# Side-chain requirements of a minibinder against lumazine synthase

A surface that mixes exposed hydrophobic groups with charged side chains poses a double problem: a binder must cover the former while compensating any polar group it strips of water. The site considered here, on 6,7-dimethyl-8-ribityllumazine synthase from Chloroflexota, spreads such a mixture across helices, strands and loops.

Target sequence: MTKTQPNQLPEDNSKLNGTGLKFGVIVSRFNTSITSDLLKGAKTTLIDLGVQDSDIKVIDVPGALEVPYTAQLLARSGDFNALIAIGCVIRGETSHYDIVSTQVAEGITKVSLDHHIPITFGILTTENLDQAKSRSGGDKGNLGSEAALAAIELASLTKQQFTLRH

The starting design, a helical minibinder of 74 residues: HMTPEQKEAQRLIGLVIRKTQLALLYASQGQFDEARQLVAEAREVMKRADPETVEFGRILIDATEKLIAEKEAQ

All structures and binding outcomes described here come from computation, and none from experiment. Each mutant is made from, and compared with, the working design, meaning the best one so far.

## I13F

Binder I13, in helix 1, only grazes target R135 and L143. With I13F, the predicted hold on the target loosens sharply. No reliable pose emerges, perhaps because a rigid aromatic ring cannot be accommodated here.

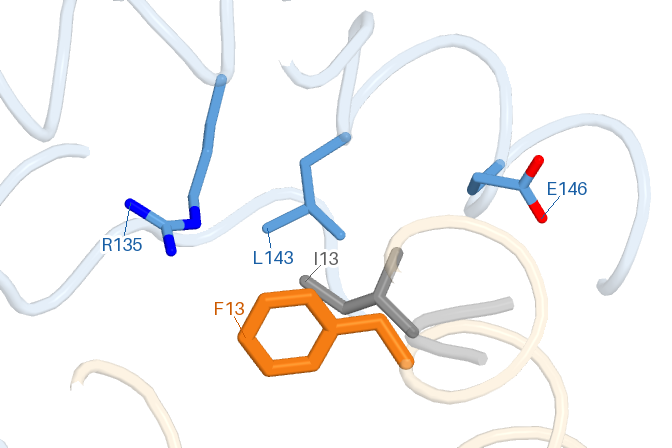
I13F beside target R135, L143 and E146, with the old side chain gray, the new one orange and target residues blue. Throughout, dashed lines are the polar contacts of just the one model drawn; the text follows the consensus of the predictions, so the two can differ.

## G14H

Binder G14, in helix 1, makes minimal contact with target E146. Computed for G14H: weaker binding. The histidine hydrogen-bonds to target E146 and lies against L149 and A150, added contacts that leave the decline unexplained.

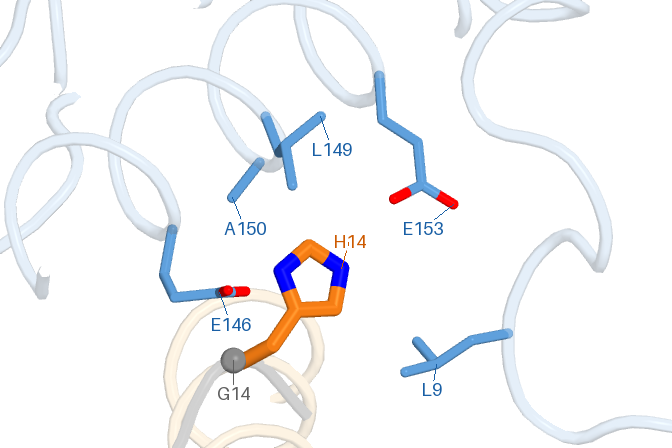
G14H with target E146, L149 and A150.

## L67Q+K71Y

In binder helix 3, L67 rests on target E106, T109 and K110, while binder K71 meets target L113. The calculations indicate that L67Q+K71Y favors complex formation, and both substitutions enter the working design. The new residues keep the same partners. Glutamine may suit the charged surroundings and tyrosine may cover the leucine better, but their contributions cannot be separated.

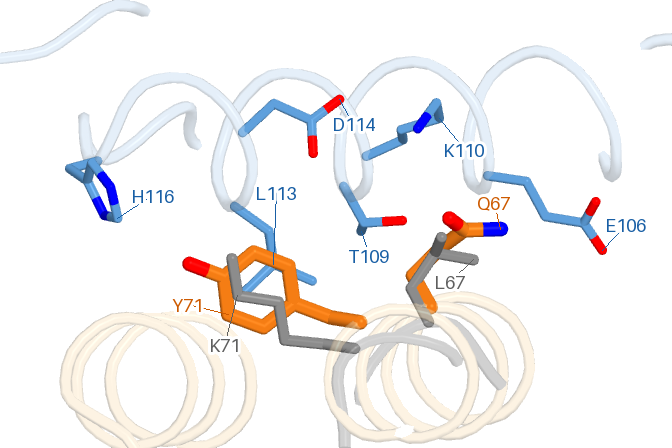
L67Q+K71Y with target E106, T109, K110 and L113.

## I17V+L24F

In helix 1, binder I17 brushes a target patch including T120, F121 and A150, and binder L24 sits against target T109 and L113. In the I17V+L24F mutant, the modelled hold is much weaker. The binder cannot be placed with confidence, and this pair alone does not show which substitution is responsible.

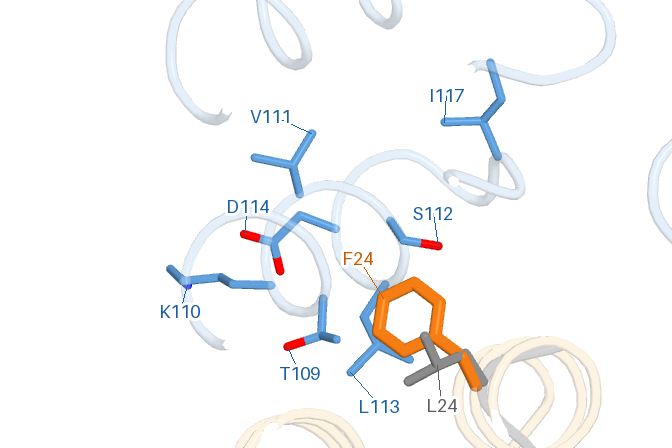
L24F, laid onto the earlier design's pose, with target T109, S112 and L113.

## Q29T+A63Y

Binder Q29, in helix 1, hydrogen-bonds to target Q161; binder A63, in helix 3, fits against target A105 and E106. With Q29T+A63Y, the predicted hold loosens greatly, and no dependable pose is found. Tyrosine may overfill the alanine's space, although the change at binder position 29 could also contribute.

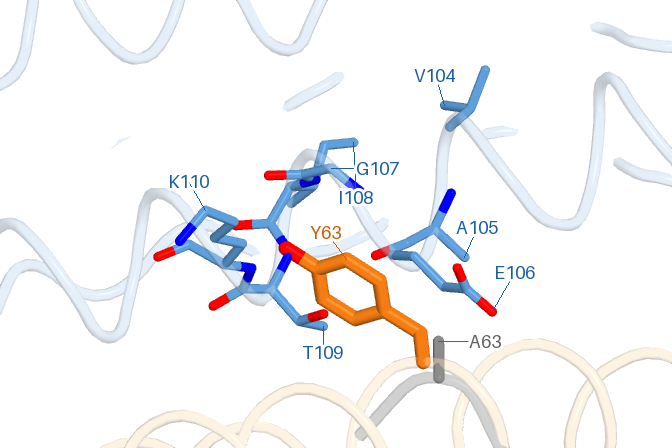
A63Y, laid onto the earlier design's pose, with target A105, E106 and T109.

## Q21W

Binder Q21, in helix 1, hydrogen-bonds to the backbone of target I119 and touches T120 and L154. Computed for Q21W: far weaker binding. Tryptophan bonds instead to target S112 and the I117 backbone, and contacts P118 and L154. These interactions apparently cannot replace a compact amide paired with the target strand.

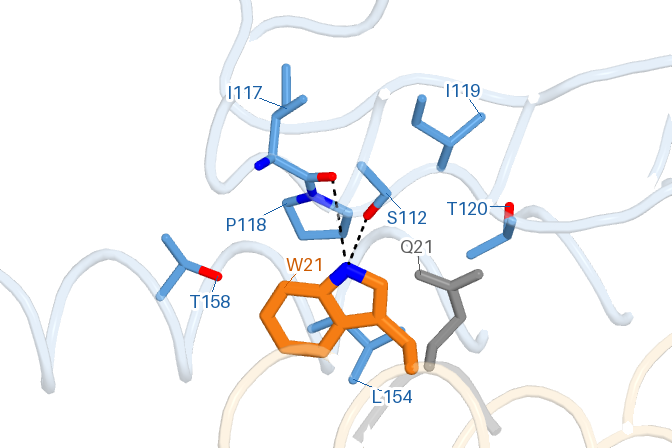
Q21W with target S112, I117, P118, I119 and L154.

## Q6G

Binder Q6, early in helix 1, touches and hydrogen-bonds to target D139. The calculations indicate that Q6G strongly favors complex formation, so it is carried forward. Glycine scarcely reaches target D139 and K140, while binder Q10 gains a hydrogen bond to the backbone of target N142. Removing the side chain may let the helix settle against this loop, though the contacts hardly explain so large a gain.

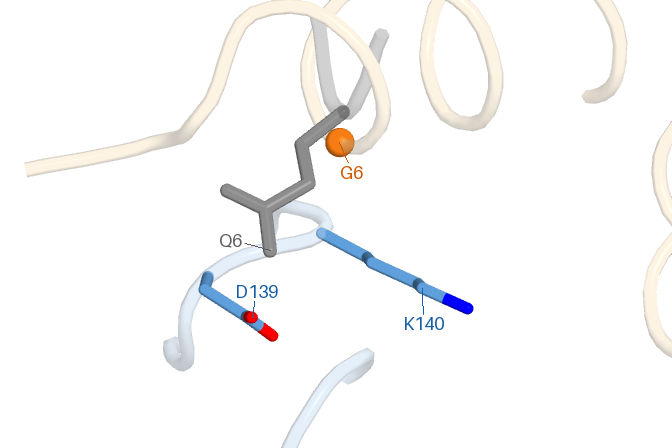
Q6G with target D139 and K140.

## Q10Y

Binder Q10, in helix 1, hydrogen-bonds to target E146 and the N142 backbone. In the Q10Y mutant, the predicted hold is far weaker. The model settles on no convincing arrangement, which suggests too little room for a ring.

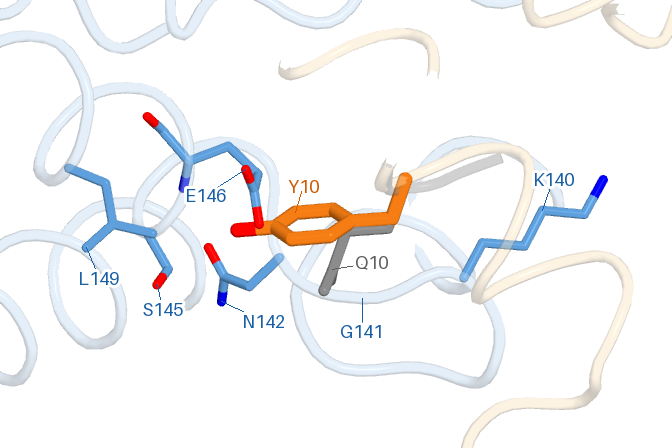
Q10Y, laid onto the earlier design's pose, with target G141, N142 and E146.

## Q10A

Alanine now replaces the same binder glutamine, removing its bonds to target N142 and E146. With Q10A, the computed hold is essentially unchanged, and the working design keeps Q10. Alanine only skims target K140 and E146, so those hydrogen bonds seem to offer little net benefit, possibly because water serves equally well.

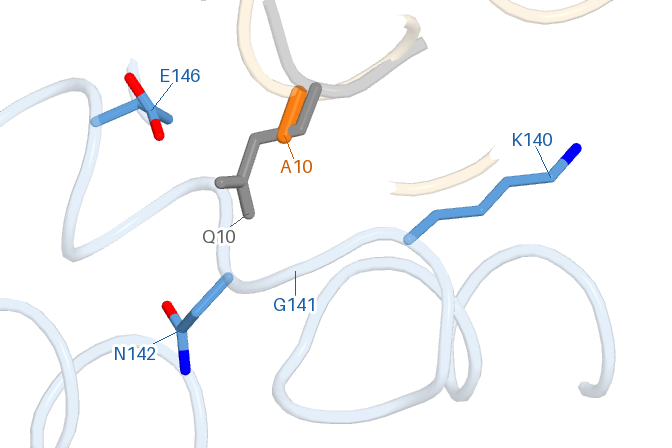
Q10A with target K140, N142 and E146.

## M2E

M2, in the binder's N-terminal loop, lies along target D139, K140 and G141. Computed for M2E: weaker binding. Glutamate hydrogen-bonds to the backbone of target G141 but remains against D139, where repulsion between carboxylates may outweigh the new bond.

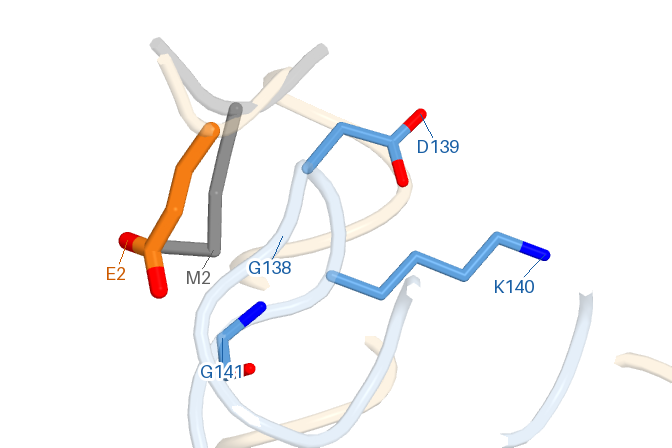
M2E with target D139, K140 and G141.

## L24F

Binder L24, which meets target T109 and L113 from helix 1, is now substituted alone. The calculations indicate that L24F strongly disfavors complex formation. Phenylalanine touches the same two residues, so the penalty probably lies in its size or shape. This substitution could account for the I17V+L24F result, leaving the effect of I17V unknown.

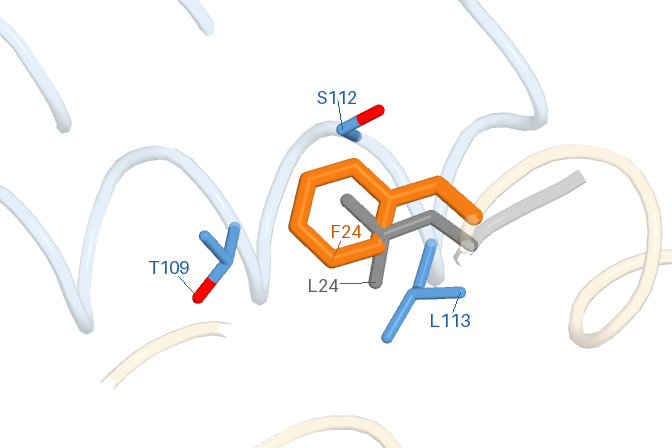
L24F with target T109, S112 and L113.

## I13K

Binder I13 still makes only glancing contact with target R135 and L143. In the I13K mutant, the predicted hold is stronger, and lysine joins the working design. It rests on target L143, despite the like charge of R135 nearby. Binder T3 gains a backbone-to-backbone hydrogen bond with target D139, while binder D50 loses salt bridges to target R135 and K140. A flexible chain may find packing unavailable to phenylalanine's rigid ring.

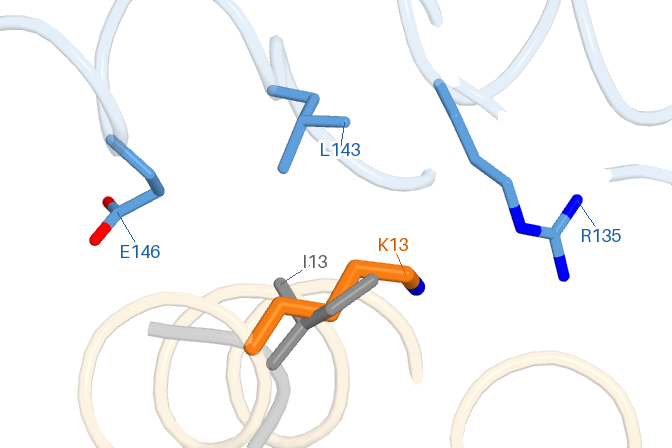
I13K with target R135, L143 and E146.

## Q37F

Binder Q37, in helix 2, contacts P6 near the target's N-terminus. With Q37F, the modelled hold stays about the same, and the substitution is not retained. The ring touches target N7 instead, apparently trading one peripheral contact for another.

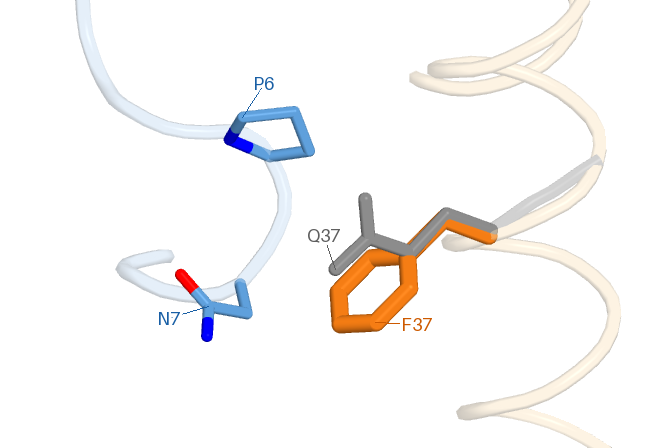
Q37F with target P6 and N7.

## R18S

Binder R18, in helix 1, lies over target A150 and forms a salt bridge with E153. Computed for R18S: much weaker binding. Serine finds no lasting partner, the pose shifts, and binder E55 loses its interactions with target R91 and Y97. Arginine's reach and charge therefore seem to help position the whole binder.

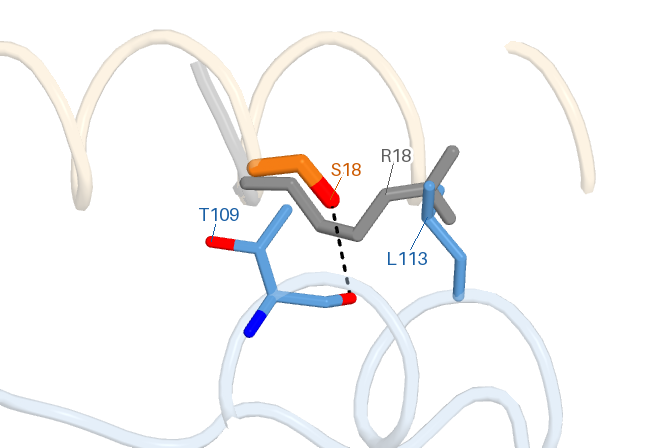
R18S, with the old binder laid onto the new pose and target T109 and L113 drawn.

## Q10S

Binder Q10 now touches target G141 as well as bonding to N142 and E146. The calculations indicate that Q10S is roughly neutral toward complex formation, so glutamine stays. Serine retains just the hydrogen bond to target E146. Taken with alanine and tyrosine, this suggests a position limited mainly by size.

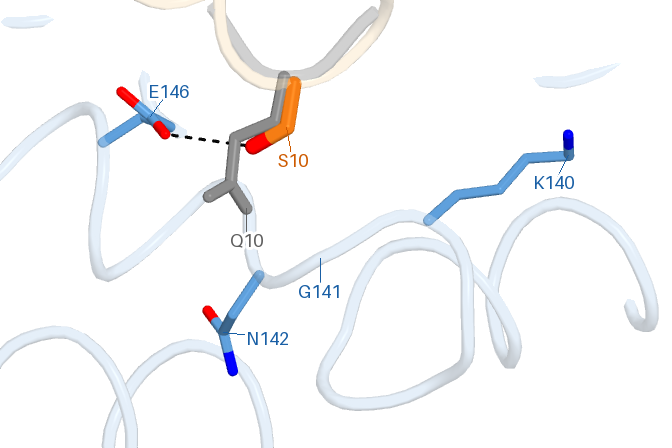
Q10S with target G141, N142 and E146.

## Q67R

Binder Q67, in helix 3, leans on target T109 and K110. In the Q67R mutant, the predicted hold is about the same, and arginine is not adopted. It keeps both contacts and adds a hydrogen bond to the backbone of target E106, a gain perhaps offset by the cost of ordering a longer chain.

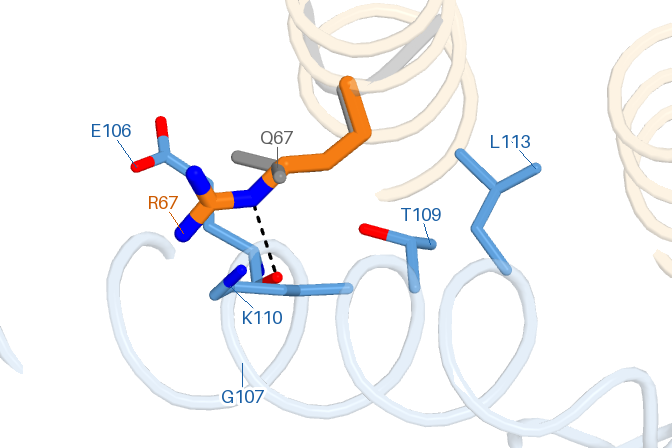
Q67R with target E106, T109 and K110.

## F56S

Binder F56, in helix 3, covers target F121 and L143. With F56S, the computed hold loosens. Serine makes only faint contact with target T125, and binder T3 loses its bond to target D139. The likely cost is a hydrophobic patch left uncovered.

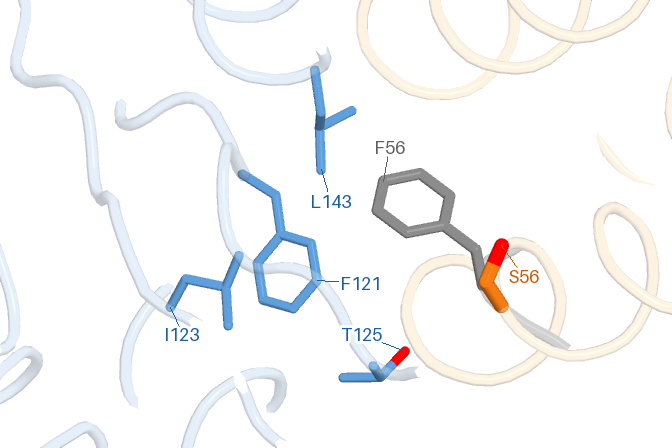
F56S with target F121, T125 and L143.

## L25F+F56V

Binder L25, in helix 1, touches target F162, while binder F56 covers target F121 and L143. Computed for L25F+F56V: far weaker binding. The new ring reaches target L157, T158 and Q161, whereas valine hardly meets target F121 and T125. Lost aromatic packing would agree with F56S, but the share due to L25F is unresolved.

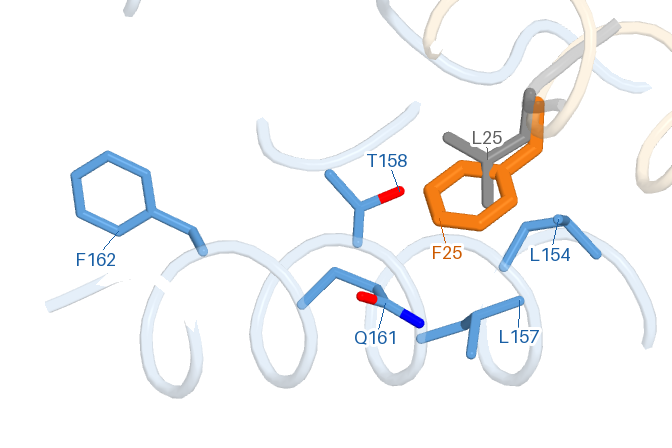
L25F with target L157, T158, Q161 and F162.

## Q21N

Binder Q21 contacts target P118, I119 and L154, and hydrogen-bonds to the I119 backbone. The calculations indicate that Q21N is about neutral toward complex formation, leaving the working design as it is. Asparagine preserves the backbone bond and the contact with target L154. Set against tryptophan, this suggests that a compact amide matters more than its exact length.

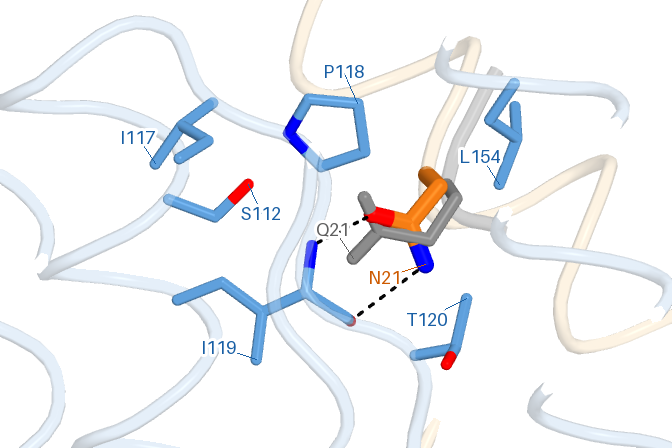
Q21N with target P118, I119 and L154.

## Q6G+I13K+L67Q+K71Y and the preferences of the site

The best design overall carries these four substitutions: HMTPEGKEAQRLKGLVIRKTQLALLYASQGQFDEARQLVAEAREVMKRADPETVEFGRILIDATEKQIAEYEAQ

It is predicted to bind far better than the starting design, with a confidently modelled interface.

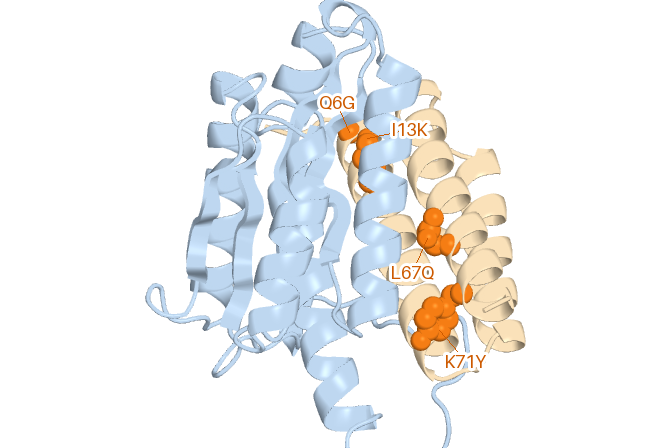
The whole final complex, with the target pale blue, the binder pale orange and side chains that differ from the start as orange spheres.

The predictions favor an interface carried by binder helices 1 and 3. Its best-supported elements are arginine at binder position 18, paired with target E153; an amide at 21, bonded to the backbone of target I119; leucine at 24, against target T109 and L113; and phenylalanine at 56, over target F121 and L143.

Around these, the predictions favor binder glycine at 6, lysine at 13, and glutamine at 67 together with tyrosine at 71. Position 10 tolerates alanine or serine, 37 phenylalanine, and 67 arginine. They disfavor aromatic rings at binder positions 10, 13, 14, 21 and 24, and possibly 63, as well as glutamate at 2 and shortening to serine at 18 or 56. On this modelled surface, fitting the available space appears to count for more than adding hydrogen bonds.